The target was an ADF-H domain-containing protein from Schistosomatidae, possibly represented here by a single domain. Its binding site combined a helical face, neighbouring strand and loop residues, and the N-terminal segment. The starting design was a 75-residue minibinder that met this site with its first two helices. Every structure and every effect on binding described here was predicted by computation, not measured.

Target sequence: MSELRVAEISEDTADNLKKFKFRKSQNTVALILKIDKEALKIEPEQILEDITLNNLKDSLPYHQPRYILLSYRYEKEDGRVAFPYCLLFSTPMGSATNLKMMYTTSLTNLMHKSGVTKVFELRDLEELSDEWLQENLDRTT

Starting binder sequence: NKEDEEFLEQMAKKIKQTKELSKTNPEFAELLVKSMQSILEEKKQEIIARGERISKLVYEAKDMLDELLAEIRAQ

The two are predicted to dock like this:
Amino acid sequence: MSELRVAEISEDTADNLKKFKFRKSQNTVALILKIDKEALKIEPEQILEDITLNNLKDSLPYHQPRYILLSYRYEKEDGRVAFPYCLLFSTPMGSATNLKMMYTTSLTNLMHKSGVTKVFELRDLEELSDEWLQENLDRTT
Amino acid sequence: NKEDEEFLEQMAKKIKQTKELSKTNPEFAELLVKSMQSILEEKKQEIIARGERISKLVYEAKDMLDELLAEIRAQ
Repeated sequence: MSELRVAEISEDTADNLKKFKFRKSQNTVALILKIDKEALKIEPEQILEDITLNNLKDSLPYHQPRYILLSYRYEKEDGRVAFPYCLLFSTPMGSATNLKMMYTTSLTNLMHKSGVTKVFELRDLEELSDEWLQENLDRTT
Repeated sequence: NKEDEEFLEQMAKKIKQTKELSKTNPEFAELLVKSMQSILEEKKQEIIARGERISKLVYEAKDMLDELLAEIRAQ
């Protein structure tokens, strides 16, 4: 009788998601979340404020998955500035396949709890760029 | 092996859940499917590489036995 193993959202994560969703920042902000395999819970790892996507990339492990809630400062070509709220799902090459599967199975609960409607998978951290993100954000209009 | 079987059972359960999710959120379901396809391809390559590694060890043991038999017969 094996059930689907899904990581629960910890109280600390729920609190951070609430605070993150209602932030009023004029800069790009990221909340990095990690699954604690032993507790089978999603826990907050780091908050990065006033960052670039290069800063974000440098803060992410190259051989383990992560979730990233992102409030992205997107200045459009016409000068309008938006702050799209999205979830990046980092699954870099070299991460253990069992661990990637655990993140994939748990993604649904996180998507629902965070309230995001835009989720993007990042399989190669070197692809993380403003161009990449903006193409993904614009494709879902 | 048993770990691989458990992995595939977990994936099969998630696929069933994702099929139901696709009725209400097809774009997210597609992301989950593509994620699982990528992971499955990697798991497949792990299984193949493990089998190749095991096969190499079998052939090495065979070569060692052939050499020892030749040494014994040369006495």

The first step, F7L+E9F+F28L+I39K, made the binder far less likely to bind, by the model. No reliable pose emerged. Binder Phe7 and Ile39 had both rested on target Met101, and Phe28 on target Leu107, Thr108, Met111 and Val119. Shrinking both rings while adding a charge beside target Lys100 probably undermined this largely nonpolar interface.

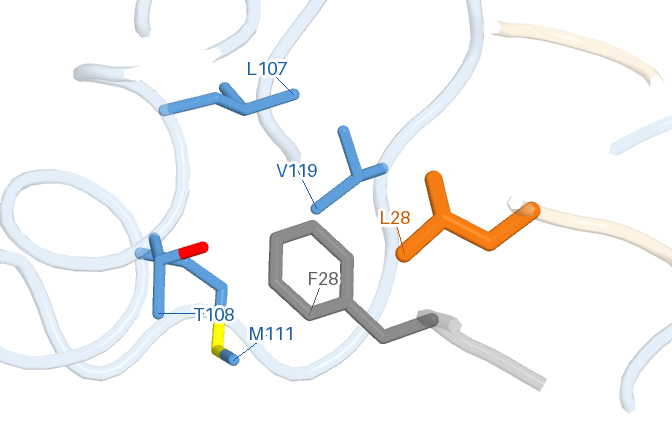
F28L is overlaid on the earlier pose near target Leu107, Thr108, Met111 and Val119, with the old side chain gray, the new one orange and target residues blue. The close-ups each come from a single predicted structure, whose polar contacts are dashed; some don't hold up in repeat predictions, and the text doesn't count them.

With F7L+K14F+S38D+E42D, predicted affinity decreased sharply. Binder Leu7 kept target Met101 but no longer reached Thr97 or Asn98. Phe14 touched only target Leu4, giving up the lysine's hydrogen bonds to Thr105 and Thr108. A new salt bridge from binder Asp38 to target Arg123 apparently could not compensate.

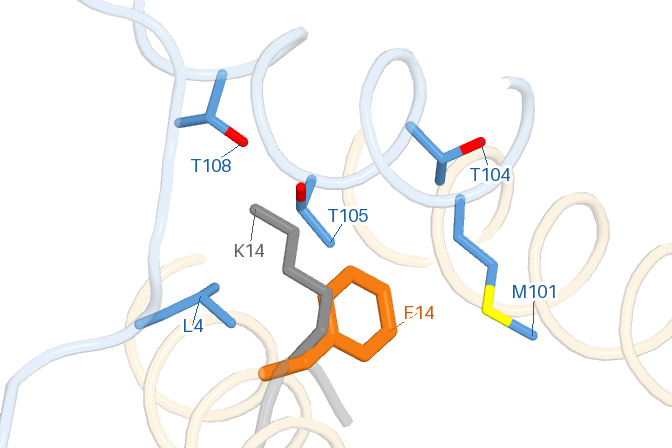
K14F is shown with target Leu4, Met101, Thr105 and Thr108.

F7T+K13T+I39K also scored far below the starting design. Its placement was too uncertain to read contacts from. As in the first step, it removed the binder's Phe7 ring and put lysine at position 39, suggesting that the surface around target Met101 needed hydrophobic cover.

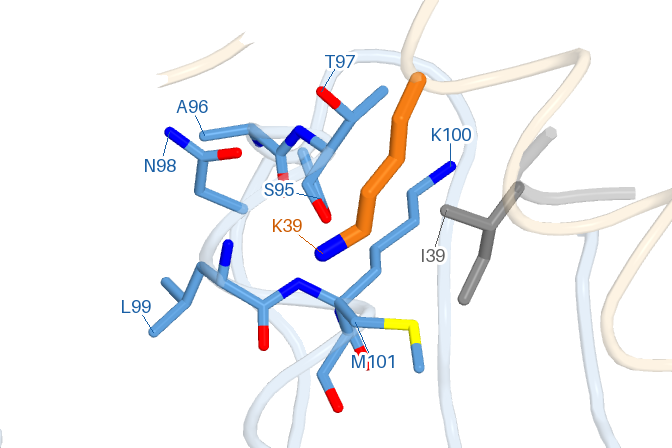
I39K is superimposed on the earlier pose beside target Thr97, Lys100 and Met101.

L32V+E42A+E46R was expected to hurt badly. The model found no dependable arrangement of the complex. The replacements shortened the binder side chain touching target Leu107 and removed the acids that bonded to target Lys100 and Thr97, but their effects could not be separated.

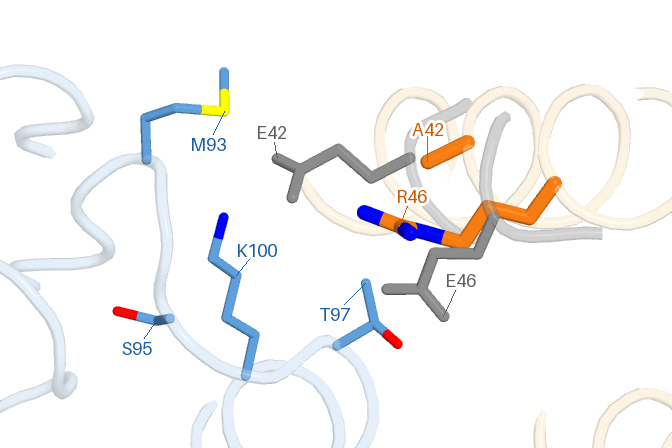
E46R and E42A are laid over the earlier pose near target Thr97 and Lys100.

The modelled interaction got stronger with Q17D+L21I+L32R, which became the current lead. Binder Arg32 exchanged the leucine's contact with target Leu107 for a hydrogen bond to Thr108, and binder Ile39 gained contact with target Thr97. Asp17 and Ile21 hardly engaged the target, so the new hydrogen bond was a plausible, though unisolated, contributor.

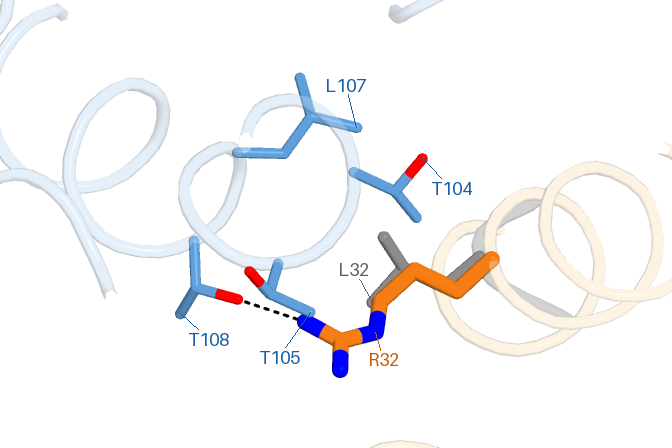
L32R is shown with target Thr104, Leu107 and Thr108.

K14A+I21L+S38N increased predicted affinity and was carried forward. Binder Ala14 retained only the contact with target Leu4, Asn38 lay against target Arg123 as serine had, and position 21 regained its original leucine. Elsewhere, binder Glu3 and Gln10 recovered hydrogen bonds to target Asn98 and the Arg5 backbone. The smaller residue at position 14 may have let the first helix settle more favourably.

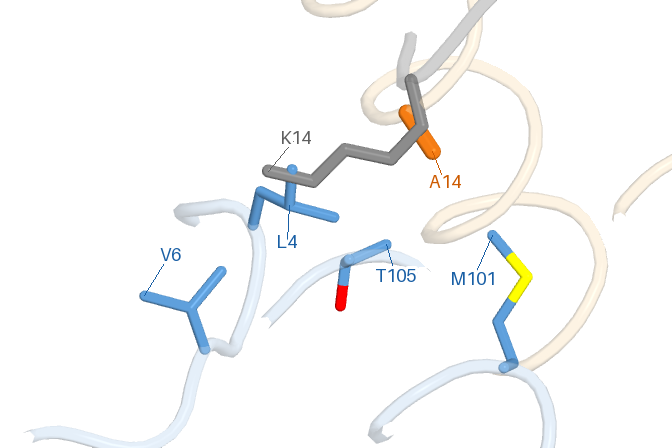
K14A is shown with target Leu4, Met101 and Thr105.

Q10N+K13Q+S35N scored well below the current lead. Binder Asn35 preserved the hydrogen bonds to target Thr104 and Glu121. The shorter Asn10 and Gln13, however, lost those to target Ser2 and the backbone of Glu3 and Arg5, which probably loosened the hold on the target's N-terminus.

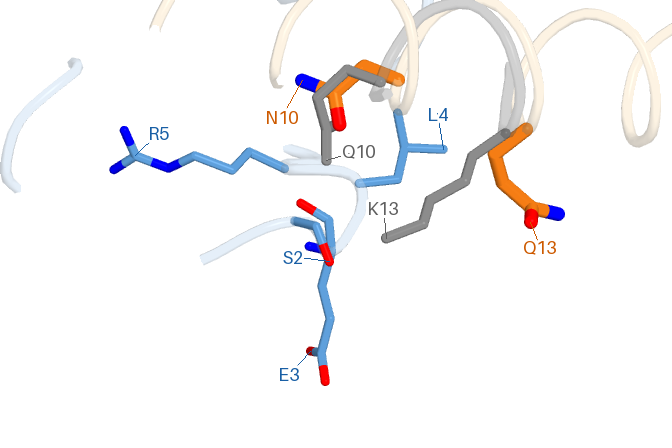
Q10N and K13Q are shown beside target Ser2, Glu3, Leu4 and Arg5.

Under K13I+R32L+N38S, the modelled interaction became much weaker. Binder Ile13 still lay along the target's N-terminus but no longer hydrogen-bonded to Ser2, while Leu32 traded the bond to target Thr108 for contact with Leu107. Ser38 stayed against target Arg123. These modest changes did not explain so large a drop.

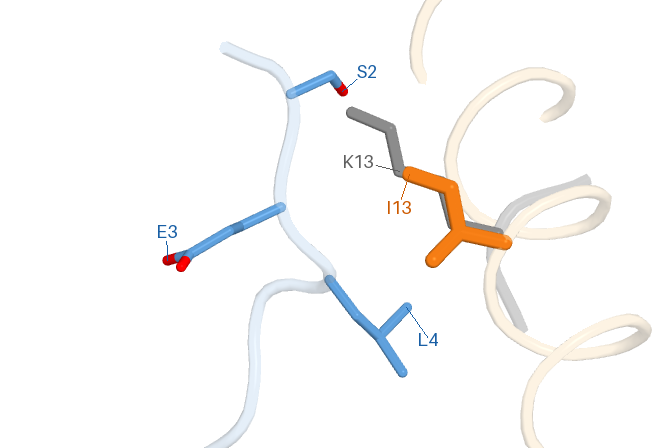
K13I is shown with target Ser2, Glu3 and Leu4.

F28N+R32I+E42K left the binder much less likely to bind, by the model. Binder Asn28 kept only target Met111 of the patch that phenylalanine had covered, and Ile32 lost the hydrogen bond to target Thr108. Lys42 placed a positive charge near target Lys100, turning a salt bridge into a probable repulsion.

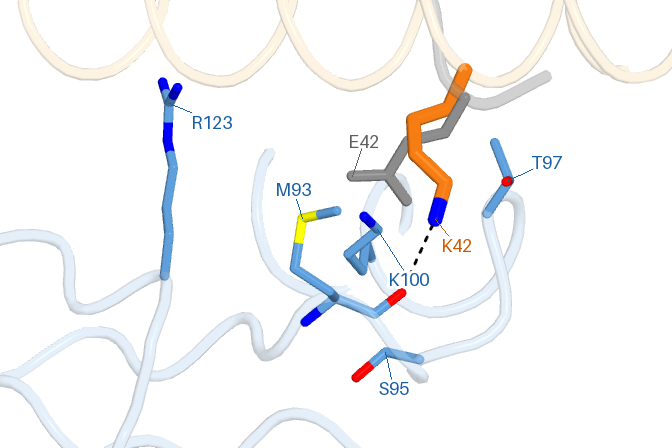
E42K is shown with target Met93, Thr97 and Lys100.

Predicted affinity again fell steeply with N25L+E42K+K43R. No trustworthy pose was obtained. Binder Asn25 and Lys43 had only grazed the target, so suspicion fell on the repeated charge reversal opposite target Lys100.

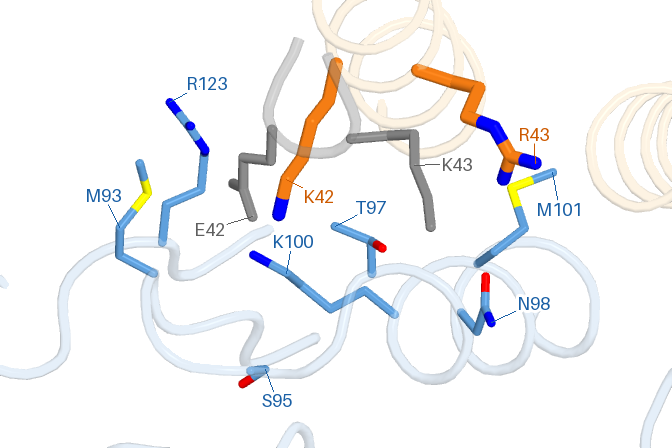
E42K and K43R are overlaid on the earlier pose near target Thr97, Asn98 and Lys100.

F7M+F28Y+E46R was expected to hurt binding. Binder Met7 kept the phenylalanine's partners, Tyr28 added hydrogen bonds to target Thr108 and the Thr104 backbone, and Arg46 moved from target Thr97 to the Ser95 backbone. Binder Glu3 and Ser35 lost their bonds to target Asn98 and Glu121. New hydrogen bonds did not guarantee improvement, perhaps because burying polar groups costs them their interactions with water.

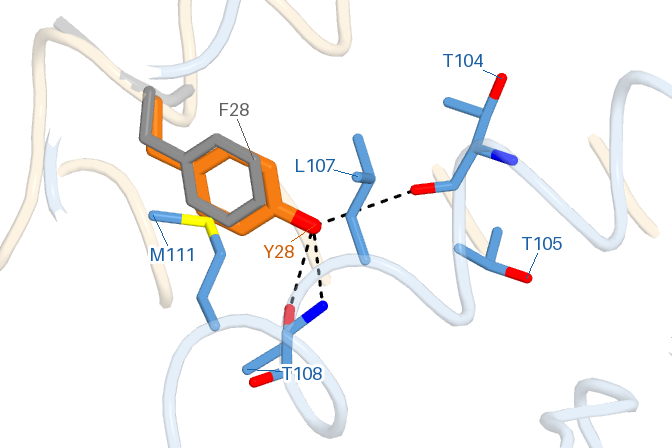
F28Y is shown with target Thr104, Leu107, Thr108 and Met111.

Q10E+R32L+M36F+E42D scored above the current lead and took its place. Where methionine had touched only target Met101, binder Phe36 also covered Thr104 and Thr105. Leu32 returned to target Leu107, and binder Phe28 and Leu31 regained target Val119 and Phe120. Asp42 kept the salt bridge to target Lys100, while Glu10 rested on target Ser2 and Leu4 without the glutamine's backbone bonds. Broader hydrophobic packing was a likely reason, although no replacement was tested alone.

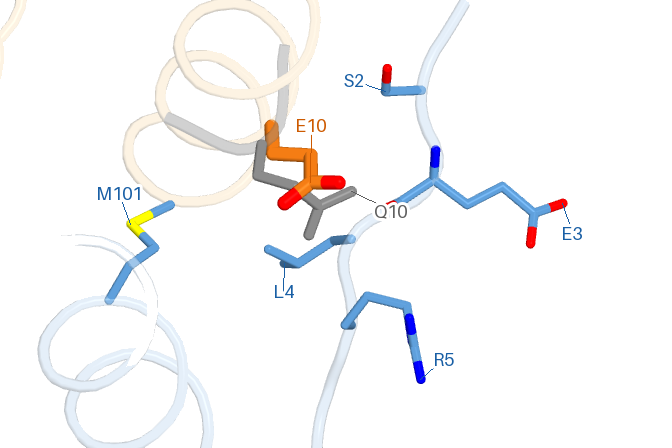
Q10E is shown with target Ser2, Glu3, Leu4 and Arg5.

The modelled interaction weakened greatly with E6R+E10A+I39Q+E46F. Binder Arg6 and Ala10 only brushed the target's N-terminus, and Phe46 lost the hydrogen bond to target Thr97. Gln39 bonded to target Thr104 and the Met101 backbone, but an amide was probably a poor substitute for isoleucine's nonpolar bulk.

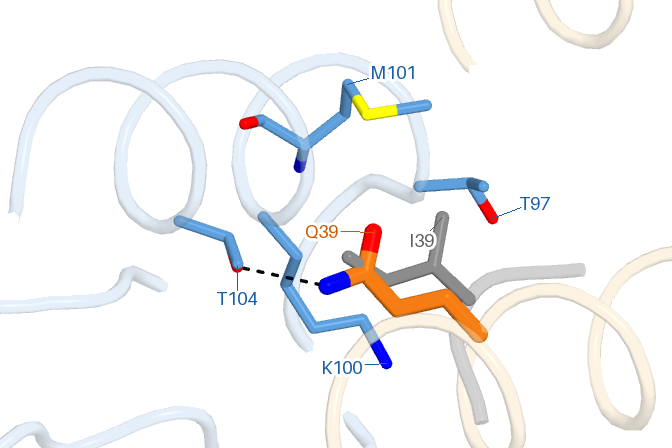
I39Q is shown with target Lys100, Met101 and Thr104.

E6Q+E9R+I39G decreased predicted affinity. Binder Gln6 scarcely reached target Ser2, and Arg9 lost the hydrogen bond to its backbone. Gly39 gave up the packing against target Lys100, Met101 and Thr104, and glycine also tends to destabilise helices.

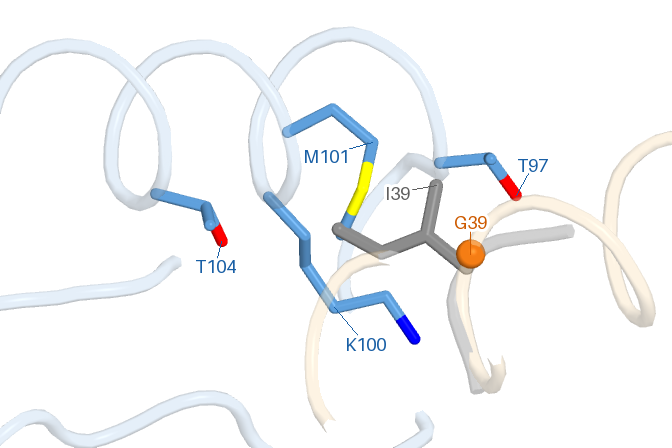
I39G is shown with target Thr97, Lys100, Met101 and Thr104.

E10Q+K13I+D42A left predicted affinity essentially unchanged, and the current lead was kept. Binder Gln10 restored hydrogen bonds to the backbone of target Glu3 and Arg5, Ile13 lay against target Ser2 and Leu4, and Ala42 abandoned the salt bridge to target Lys100. Neither that bridge nor binder Lys13 was therefore indispensable, though gains and losses may have cancelled.

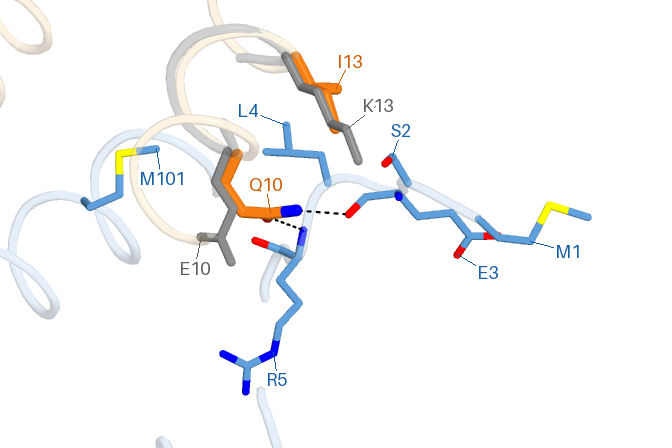
E10Q and K13I are shown with target Met1, Ser2, Glu3, Leu4 and Arg5.

E10K+F36M+R53E+I54L scored far below the current lead. Binder Lys10 lost target Leu4, Met36 made only glancing contact with target Thr104, and binder Ile39 lost that threonine too. Positions 53 and 54 lay in a loop without lasting target contact. Losing the ring was a plausible cause, as was bringing a positive charge near target Arg5.

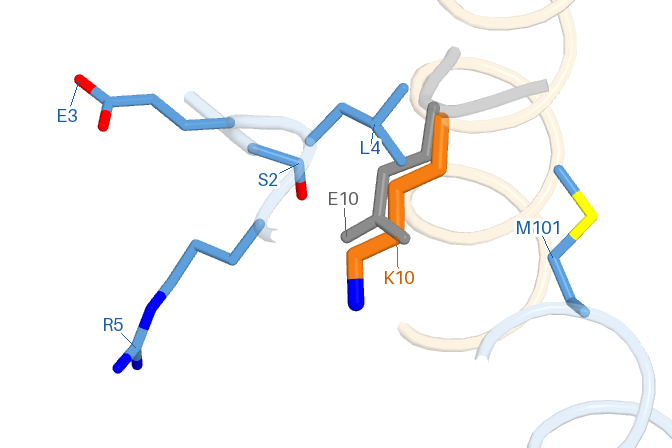
E10K is shown with target Ser2, Leu4 and Arg5.

The best design was thus the product of the twelfth step. It differed from the start by Q10E+K14A+Q17D+M36F+S38N+E42D, had a confidently modelled interface, and was far more likely to bind, by the model.

Final binder sequence: NKEDEEFLEEMAKAIKDTKELSKTNPEFAELLVKSFQNILEDKKQEIIARGERISKLVYEAKDMLDELLAEIRAQ

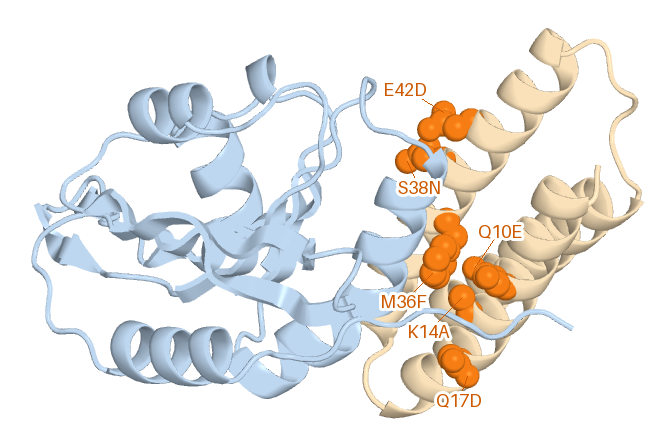
The whole final complex is shown with the target pale blue, the binder pale orange and the side chains that differ from the start as orange spheres.

Although replacements were always tested in groups, the predictions favoured a hydrophobic core built around two target patches. Met101 and the surrounding threonines were best covered by binder Phe7, Met11, Phe36 and Ile39. The surface running from Leu107 and Met111 to Val119 and Phe120 was covered by binder Phe28, Leu31 and Leu32, although arginine also served at position 32. Every variant that replaced Phe7, Phe28 or Ile39 was predicted to bind less well.

Around this core, the predictions favoured a small residue at binder position 14 and glutamate or glutamine at position 10, facing the target's N-terminus. They retained binder Ser35 bonded to target Thr104 and Glu121, Asn38 against target Arg123, and Glu46 bonded to target Thr97. Position 42, opposite target Lys100, accepted either acid and, in one combination, alanine. The changes to avoid, by the model, were positive charges at binder positions 10, 39, 42 and 46, and smaller or more polar replacements for Phe7, Phe28 and Ile39.